The target is a DUF559 domain-containing protein from Salipiger.

Target sequence: MRQSFFQTYDARILRQVPTPAEAQLWQALRRRQLGGAKFRRQAPVGPWLLPFVCARARLAVVLYDDATVRAEAQEMHSGLRARGWRVLWLAEDAVCADPAGALTTIEEALNND

Starting nanobody, numbered sequentially along the chain: EVQLVESGGGVVQPGGSLRLSCVASRILLSLYDIAWYRQTPGNQRDWLATIRFRGKKEYADSVKGRFTVSRDNAKNTVYLQMNSLRPEDTALYYCRDEDIRYWGQGTLVTVSS

Co-folded model of the target and the binder:
């Protein structure tokens, strides 16, 4: 059974093995490599365990493999916004196909604060 | 680089209609709340309408009943249908992602005889 988009991010569920896109992004985000920003991976925000967050920018970077909008996606989006977070959604296959473009998108989101 | 591109502006007579489009690169608009704003010279940008990623639509009192926001997820496009246009609707129209705050470049609408 394909794992649902939001079962991966539910903080009550055991941590999942990173996807290739997550592993690839982390290599470039760790140690303040992207614009000096401090990212944490697998970070809890409310009931969710998010792949990447930058607390200073209140930016959550969330990966998806299926763009179909689901009730869990709506709940997570609303909950993160209510907690003051901006959410950047990146497709996993787009990250893998163009990691430099994905990093540029993240950096632009940091600067739009 | 993320780009939001508005189109569909032009010159129209009072009482006429136009449909504006907002298309995005590198981000999937269906995962964000997308809003339309307009700006006249010397003034701040005024909020007009929002379509939430869950589908809820909200309108400013000044355009309610005349303007309709909608989304076509297959084309990664958000629309603003403007009916019963008035000379005071003359402005530069922008779309904006309300989560990570990307702006478009604007499309000009002129309502004149």
């Amino acid at each position: 059974m394909r794992q649902s988009f939001f079962q991966t991010y539910d903080a009550r569920i055991l941590r999942q093995v990173p996807t290739p896109a997550e592993a690839q992004l982390w290599q470039a985000l760790r140690r303040r490599q992207l614009g000096g920003a401090k990212f944490r991976r697998q970070a809890p925000v409310g009931p969710w365990l998010l792949p990447f967050v930058c607390a200073r920018a209140r930016l959550a970077v969330v990966l998806y493999d299926d763009a179909t909008v689901r009730a869990e996606a709506q709940e997570m989006h609303s909950g993160l916004r209510a907690r003051g977070w901006r959410v950047l959604w990146l497709a996993e296959d787009a990250v893998c196909a163009d990691p430099a473009g994905a990093l540029t998108t993240i950096e632009e989101a940091l600067n739009n604060d | 680089e993320v780009q939001l591109v508005e189109s569909g502006g032009g010159v129209v007579q009072p009482g006429g209609s136009l449909r504006l489009s907002c298309v995005a690169s590198r981000i999937l608009l269906s995962l964000y709340d997308i809003a339309w704003y307009r700006q006249t010279p010397g003034n701040q940008r005024d909020w007009l309408a929002t379509i939430r990623f869950r589908g809820k639509k909200e309108y400013a009192d000044s355009v309610k009943g005349r303007f309709t926001v909608s989304r076509d997820n297959a084309k990664n496009t958000v629309y603003l249908q403007m009916n019963s246009l008035r000379p005071e609707d003359t402005a530069l129209y922008y779309c904006r992602d309300e989560d990570i705050r990307y702006w478009g470049q604007g499309t000009l609408v002129t309502v004149s005889s």

All structures and binding outcomes here are computed rather than measured.

The first mutant of the nanobody is D33G/F53Y/R54L/R101Y. In the starting design, our initial reference, D33 (CDR1) and R101 (CDR3) form salt bridges with target R81 and D113, respectively. In CDR2, F53 rests against target Q74 and H77, and R54 hydrogen-bonds to target S78. Predicted binding is much weaker, with no reliable docking arrangement. Lost charge pairing may contribute, but the substitutions cannot be judged separately.

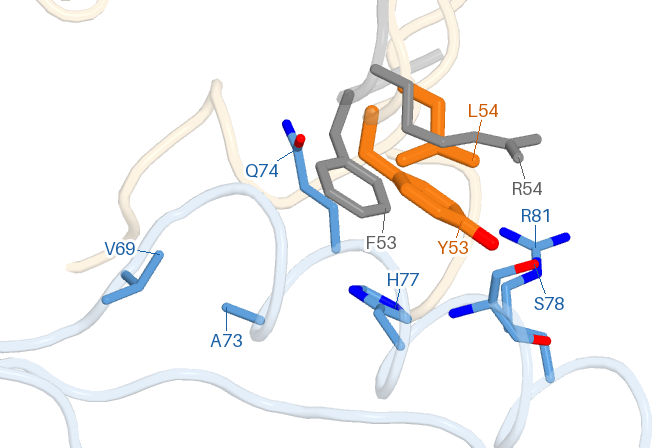
F53Y and R54L near target Q74, H77 and S78, with old side chains gray, new ones orange and target residues blue. In every panel, a dashed line is a polar contact in that particular model; the text counts only contacts that most of the models share.

L31F/F53Y/I100L/R101G revisits positions 53 and 101 and also replaces L31, which lies against target W89, and I100, which touches target R86 and L88. This combination is predicted to boost binding and becomes the reference. F31 keeps the W89 contact, reaches target Y64 and makes a backbone hydrogen bond to H77, while Y53 extends to target S78. The larger aromatic surfaces plausibly outweigh the lost contacts with target R86 and D113.

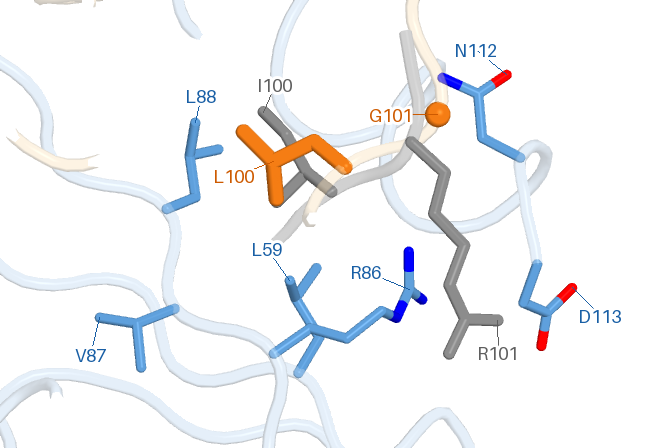
I100L and R101G near target R86, L88, N112 and D113.

S30E/F31H/R54K/L100H alters S30, which has no stable partner, along with F31, R54 (now at target Q74) and L100 (against target L88). Predicted binding is weaker, although E30 gains a salt bridge to target R70 and H100 a hydrogen bond to the backbone of target V87. Polar histidines may repay burial less well than the hydrophobic residues they replace.

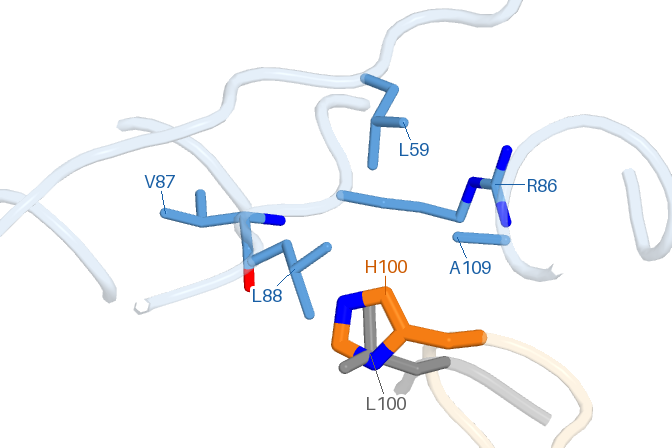
L100H beside target V87, L88 and A109.

In I27L/L28Y/Y32H/Y53F, the outgoing I27 grazes target L88 and T105, L28 touches target Y64, and Y53 covers target Q74, H77 and S78. Y32 nestles against target H77 and W89 and hydrogen-bonds to the W89 backbone. The mutant is predicted to diminish binding sharply, and its placement is uncertain. Histidine may be too short to reproduce the Y32 bond.

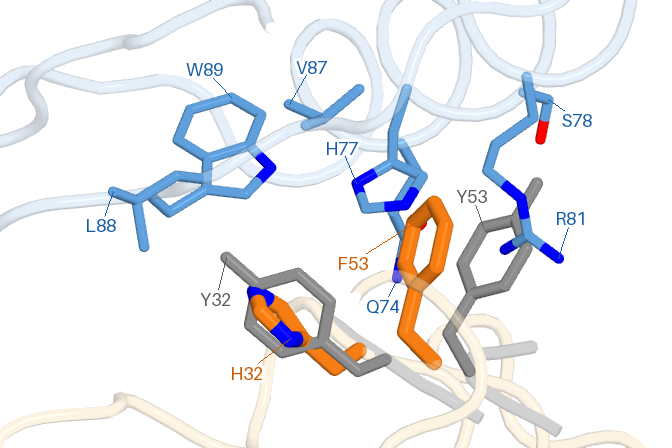
Y53F and Y32H near target H77, S78 and W89.

R26L/I27N/Y53K/D99H changes positions 27 and 53 again and removes R26 and D99, which form salt bridges with target D98 and R81, respectively. Predicted binding is far weaker, and no dependable complex emerges. Removing an acid while adding a lysine near target R81 probably makes the local charge less favorable.

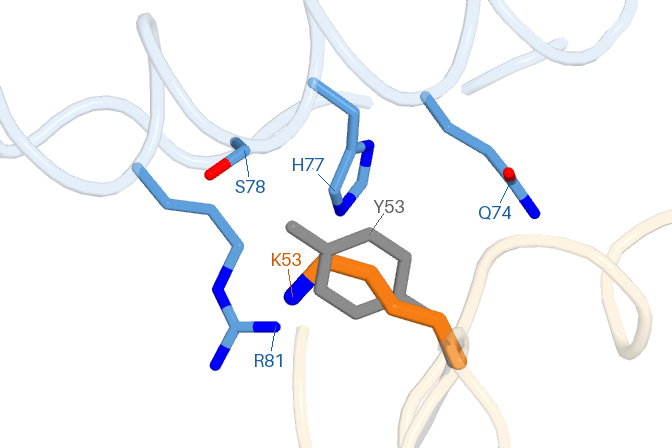
Y53K, overlaid on the reference pose, near target H77, S78 and R81.

S30K/Y32F/Y53F/G101K puts lysines at the unpartnered S30 and at G101, which only brushes target N112, and strips the hydroxyls from the tyrosines flanking target H77. The changes are predicted to diminish binding greatly, leaving the orientation unresolved. Phenylalanine preserves the Y32 ring but cannot donate a side-chain hydrogen bond, one possible cause.

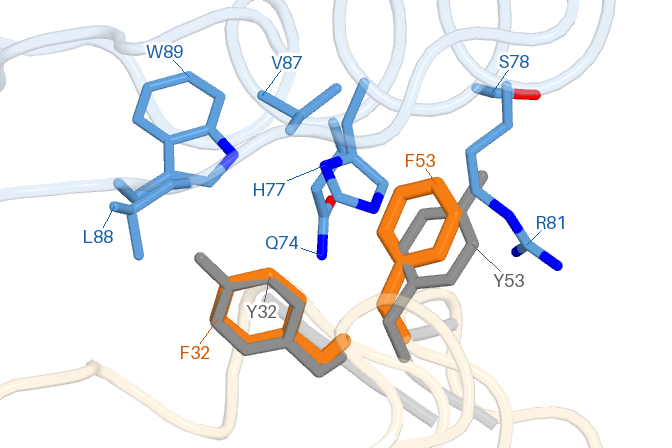
Y53F and Y32F near target H77, S78 and W89.

R26S/L28M/Y32W/Y102T replaces the binder's partners for target D98, Y64 and W89, together with Y102 in CDR3, which lies along target E108 and A109 and hydrogen-bonds to the backbone of that helix. Much weaker binding is predicted, without a trustworthy pose. Tryptophan could crowd the space at 32, while threonine offers the helix less surface.

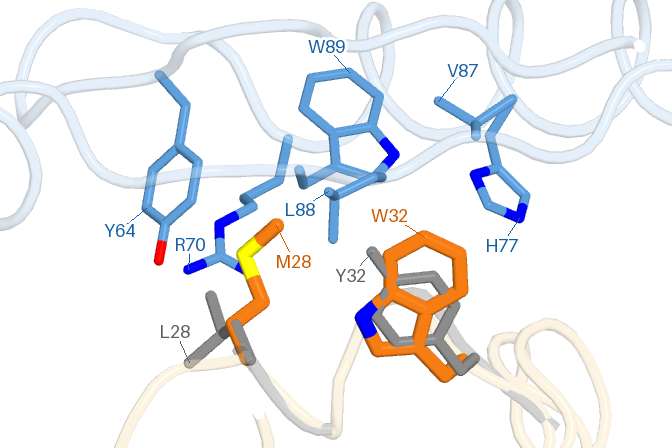
Y32W and L28M, overlaid on the reference pose, near target Y64, H77 and W89.

L28Q/F31Y/Y53D/D99Y affects L28 and F31, both at target Y64, along with Y53 at target H77 and the D99 salt bridge. Predicted binding is again far weaker, and the geometry is unreliable. The new aspartate may be unable to make up for both the lost ring at 53 and the lost charge at 99.

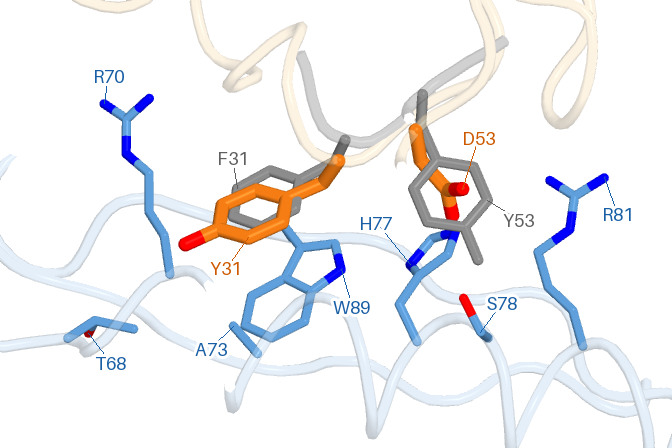
F31Y and Y53D near target H77, R81 and W89.

I27P/F31Y/Y32L/D33G changes the peripheral I27, the aromatic pair against target W89, and the CDR1 acid paired with target R81. It is predicted to diminish binding severely, with no convincing fit. Leucine and glycine cannot make the polar side-chain interactions of Y32 and D33, and proline and glycine may also reshape the loop.

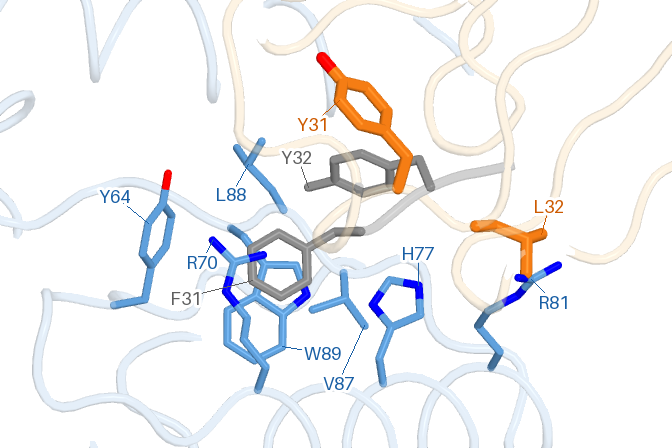
F31Y and Y32L, overlaid on the reference pose, near target Y64, H77 and W89.

S30R/F31L/Y53F/R54W alters the free S30, F31 at target Y64 and W89, and the CDR2 residues touching target Q74. Here predicted binding is weaker. Neither R30 nor W54 finds a lasting partner, L31 lacks the backbone bond to target H77, and F53 retains only Q74. This thinner coverage of the target helix probably explains the decline.

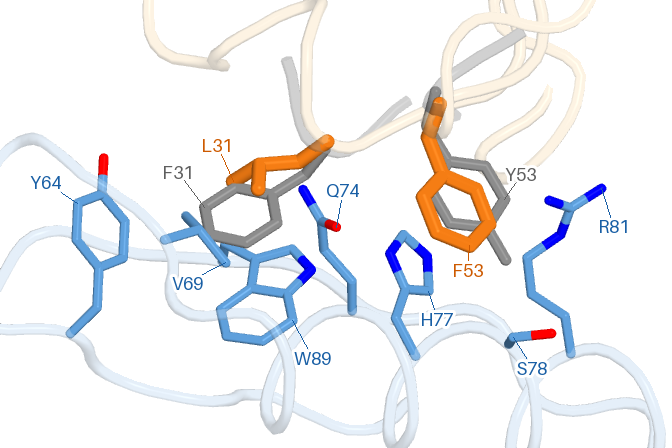
F31L and Y53F near target Y64, Q74, H77 and W89.

R26H/L28H/Y32L/G101Y exchanges the residues facing target D98, Y64, W89 and N112, in that order. Predicted binding is much weaker, and the nanobody cannot be placed with confidence. The missing Y32 hydrogen bond is again a candidate cause, although the mostly uncharged histidine is also a poor stand-in for R26.

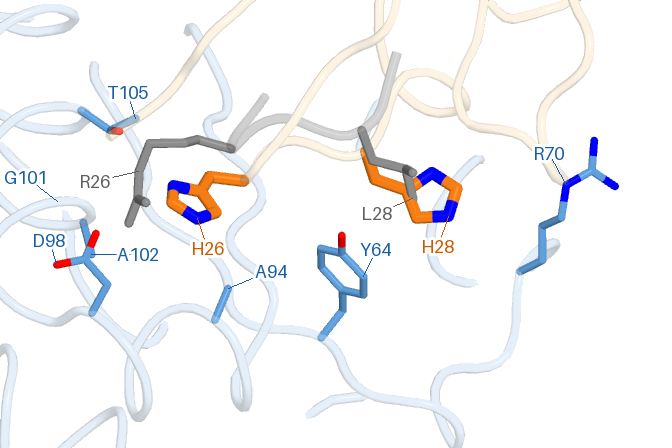
R26H and L28H near target Y64, D98 and G101.

R26K/Y32F/L100T/G101Y revisits the same partners of target D98, W89 and N112, and also replaces L100 against target L88. The set is predicted to diminish binding substantially and yields no credible pose. Keeping a positive charge at 26 is thus insufficient, perhaps because the Y32 hydroxyl and some hydrophobic surface at 100 are gone.

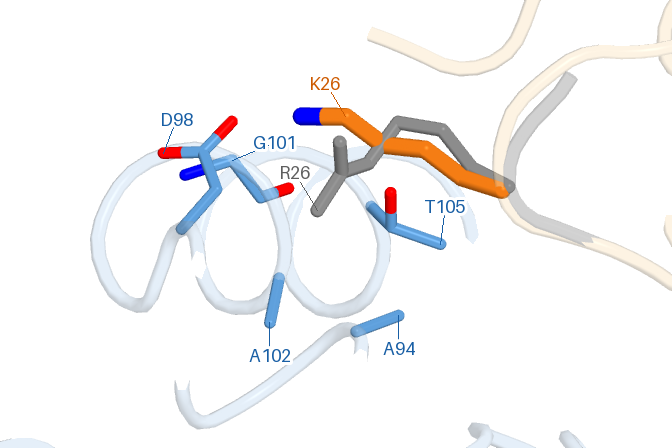
R26K, overlaid on the reference pose, near target D98, G101 and T105.

L28R/F31L/R54W/L100G changes the side chains that meet target Y64, W89, Q74 and L88. Binding is predicted to be far weaker, with the docking unresolved. F31L and R54W appeared together earlier with a milder decline, which casts suspicion on the charge at 28 or the missing side chain at 100.

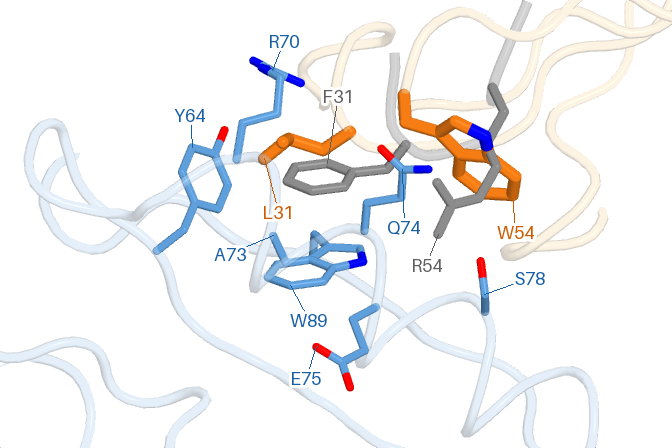
F31L and R54W near target Y64, Q74 and W89.

L28E/S30N/Y32H/Y102W replaces L28 at target Y64, the unengaged S30, and the tyrosines bonded to the target backbone. Much weaker predicted binding follows, and no pose is dependable. Both new rings can donate hydrogen bonds, but probably not from the positions the tyrosine hydroxyls reach.

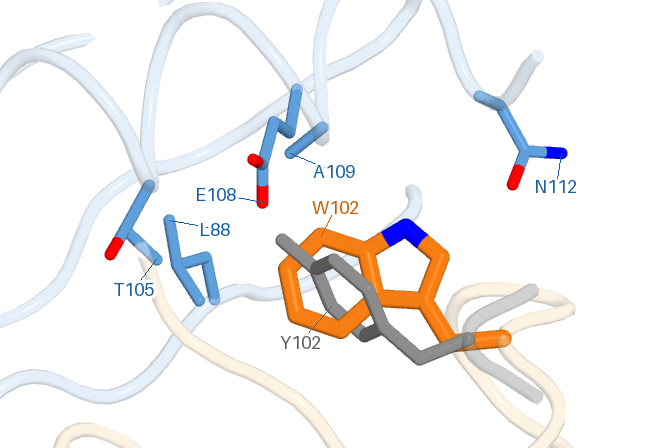
Y102W beside target T105, E108 and A109.

R26H/L28W/F31K/R54L alters the binder's contacts with target D98, Y64, W89 and Q74. These substitutions are predicted to diminish binding steeply, leaving the arrangement in doubt. A charged lysine seems ill suited to the aromatic patch at 31, and tryptophan may be too bulky at 28.

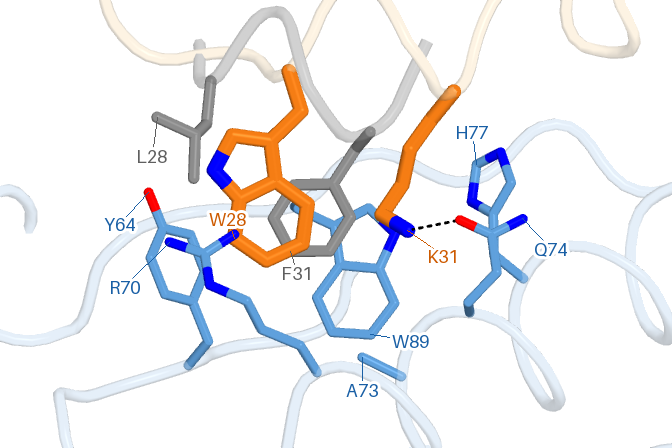
F31K and L28W near target Y64, H77 and W89.

R26A/L28A/F31Y/R54Y changes the same positions, with the same target partners. Predicted binding is weaker. Y31 preserves the contacts of F31, but A26, A28 and Y54 only skim the target, and binder Y32 and Y102 lose some of their contacts. Looser packing and the missing salt bridge to target D98 are likely contributors, though the complex still forms in the model.

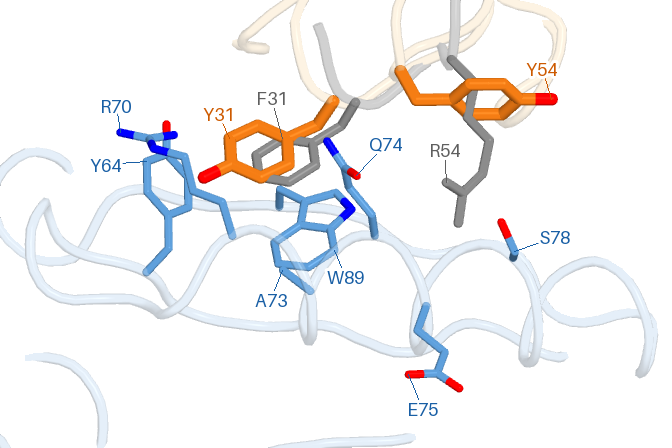
F31Y and R54Y near target Y64, Q74 and W89.

L28P/S30I/I34M/R54K replaces L28 at target Y64, R54 at target Q74, and S30 and I34, neither of which steadily touches the target. Predicted binding is much stronger, and this mutant becomes the reference. P28 contacts both target Y64 and W89, I30 leans on target R70, and F31 shifts from Y64 toward target A73 and Q74. M34 has no stable target partner, and K54 just grazes target S78. Added nonpolar contact and a proline-stiffened CDR1 are plausible reasons, though no substitution is isolated.

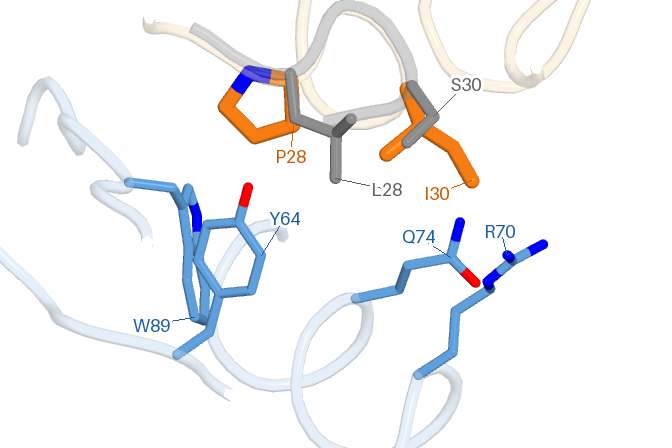
L28P and S30I near target Y64, R70 and W89.

F31A/K54R/D99Q/L100F alters F31, now set among target A73, Q74, H77 and W89, along with the marginal K54, D99 at target R81 and L100 at target L88. It is predicted to diminish binding greatly, and no reliable complex results. Arginine at 54 was tolerated before, so the lost ring, the neutralized acid and the bulk at 100 are likelier causes.

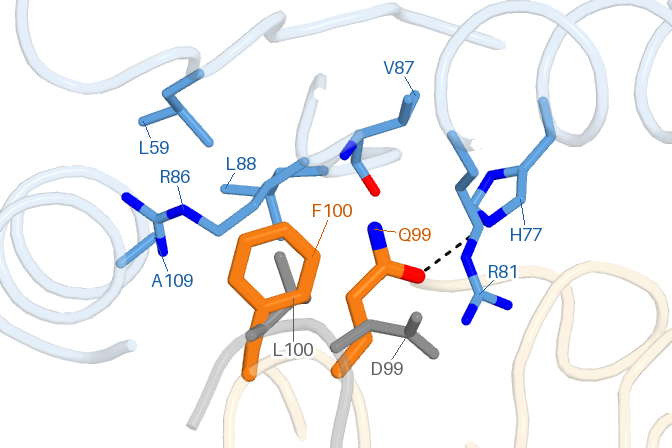
L100F and D99Q near target R81, R86 and L88.

The best design overall carries L31F/F53Y/I100L/R101G and L28P/S30I/I34M/R54K. Its predicted binding is much stronger than that of the starting nanobody, and its interface is modelled with moderate confidence.

Final sequence: EVQLVESGGGVVQPGGSLRLSCVASRIPLIFYDMAWYRQTPGNQRDWLATIRYKGKKEYADSVKGRFTVSRDNAKNTVYLQMNSLRPEDTALYYCRDEDLGYWGQGTLVTVSS

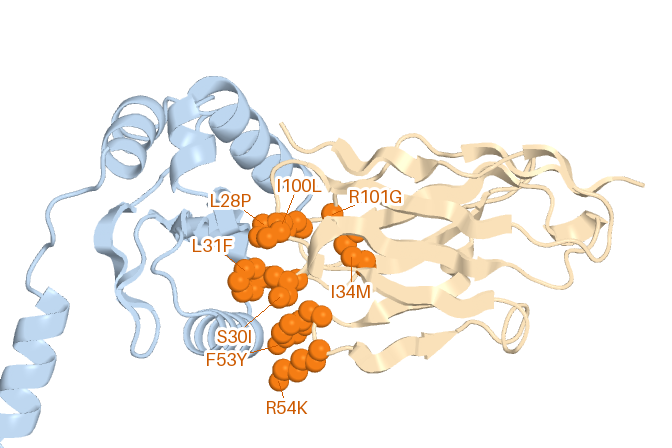
The whole final complex, with the target pale blue, the binder pale orange and side chains that differ from the start as orange spheres.

For this target, the predictions favor a nonpolar CDR1 surface: compact proline at 28 against target Y64 and W89, isoleucine at 30 along target R70, and phenylalanine at 31 between target W89 and the helix bearing H77. They also favor tyrosine at 32, hydrogen-bonded to the target strand, and aspartates at 33 and 99, both paired with target R81. Every mutant that replaces one of these last three residues has much weaker predicted binding, although each carries other substitutions too.

Around this core, the models prefer tyrosine at 53 against target H77, S78 and R81, a mid-sized aliphatic residue at 100 against target L88, and tyrosine at 102 along target T105, E108 and A109. The salt bridge from binder position 101 appears dispensable. The predictions argue against charged or bulky residues at 28, small or charged ones at 31, and conservative-looking swaps that remove the Y32 hydroxyl.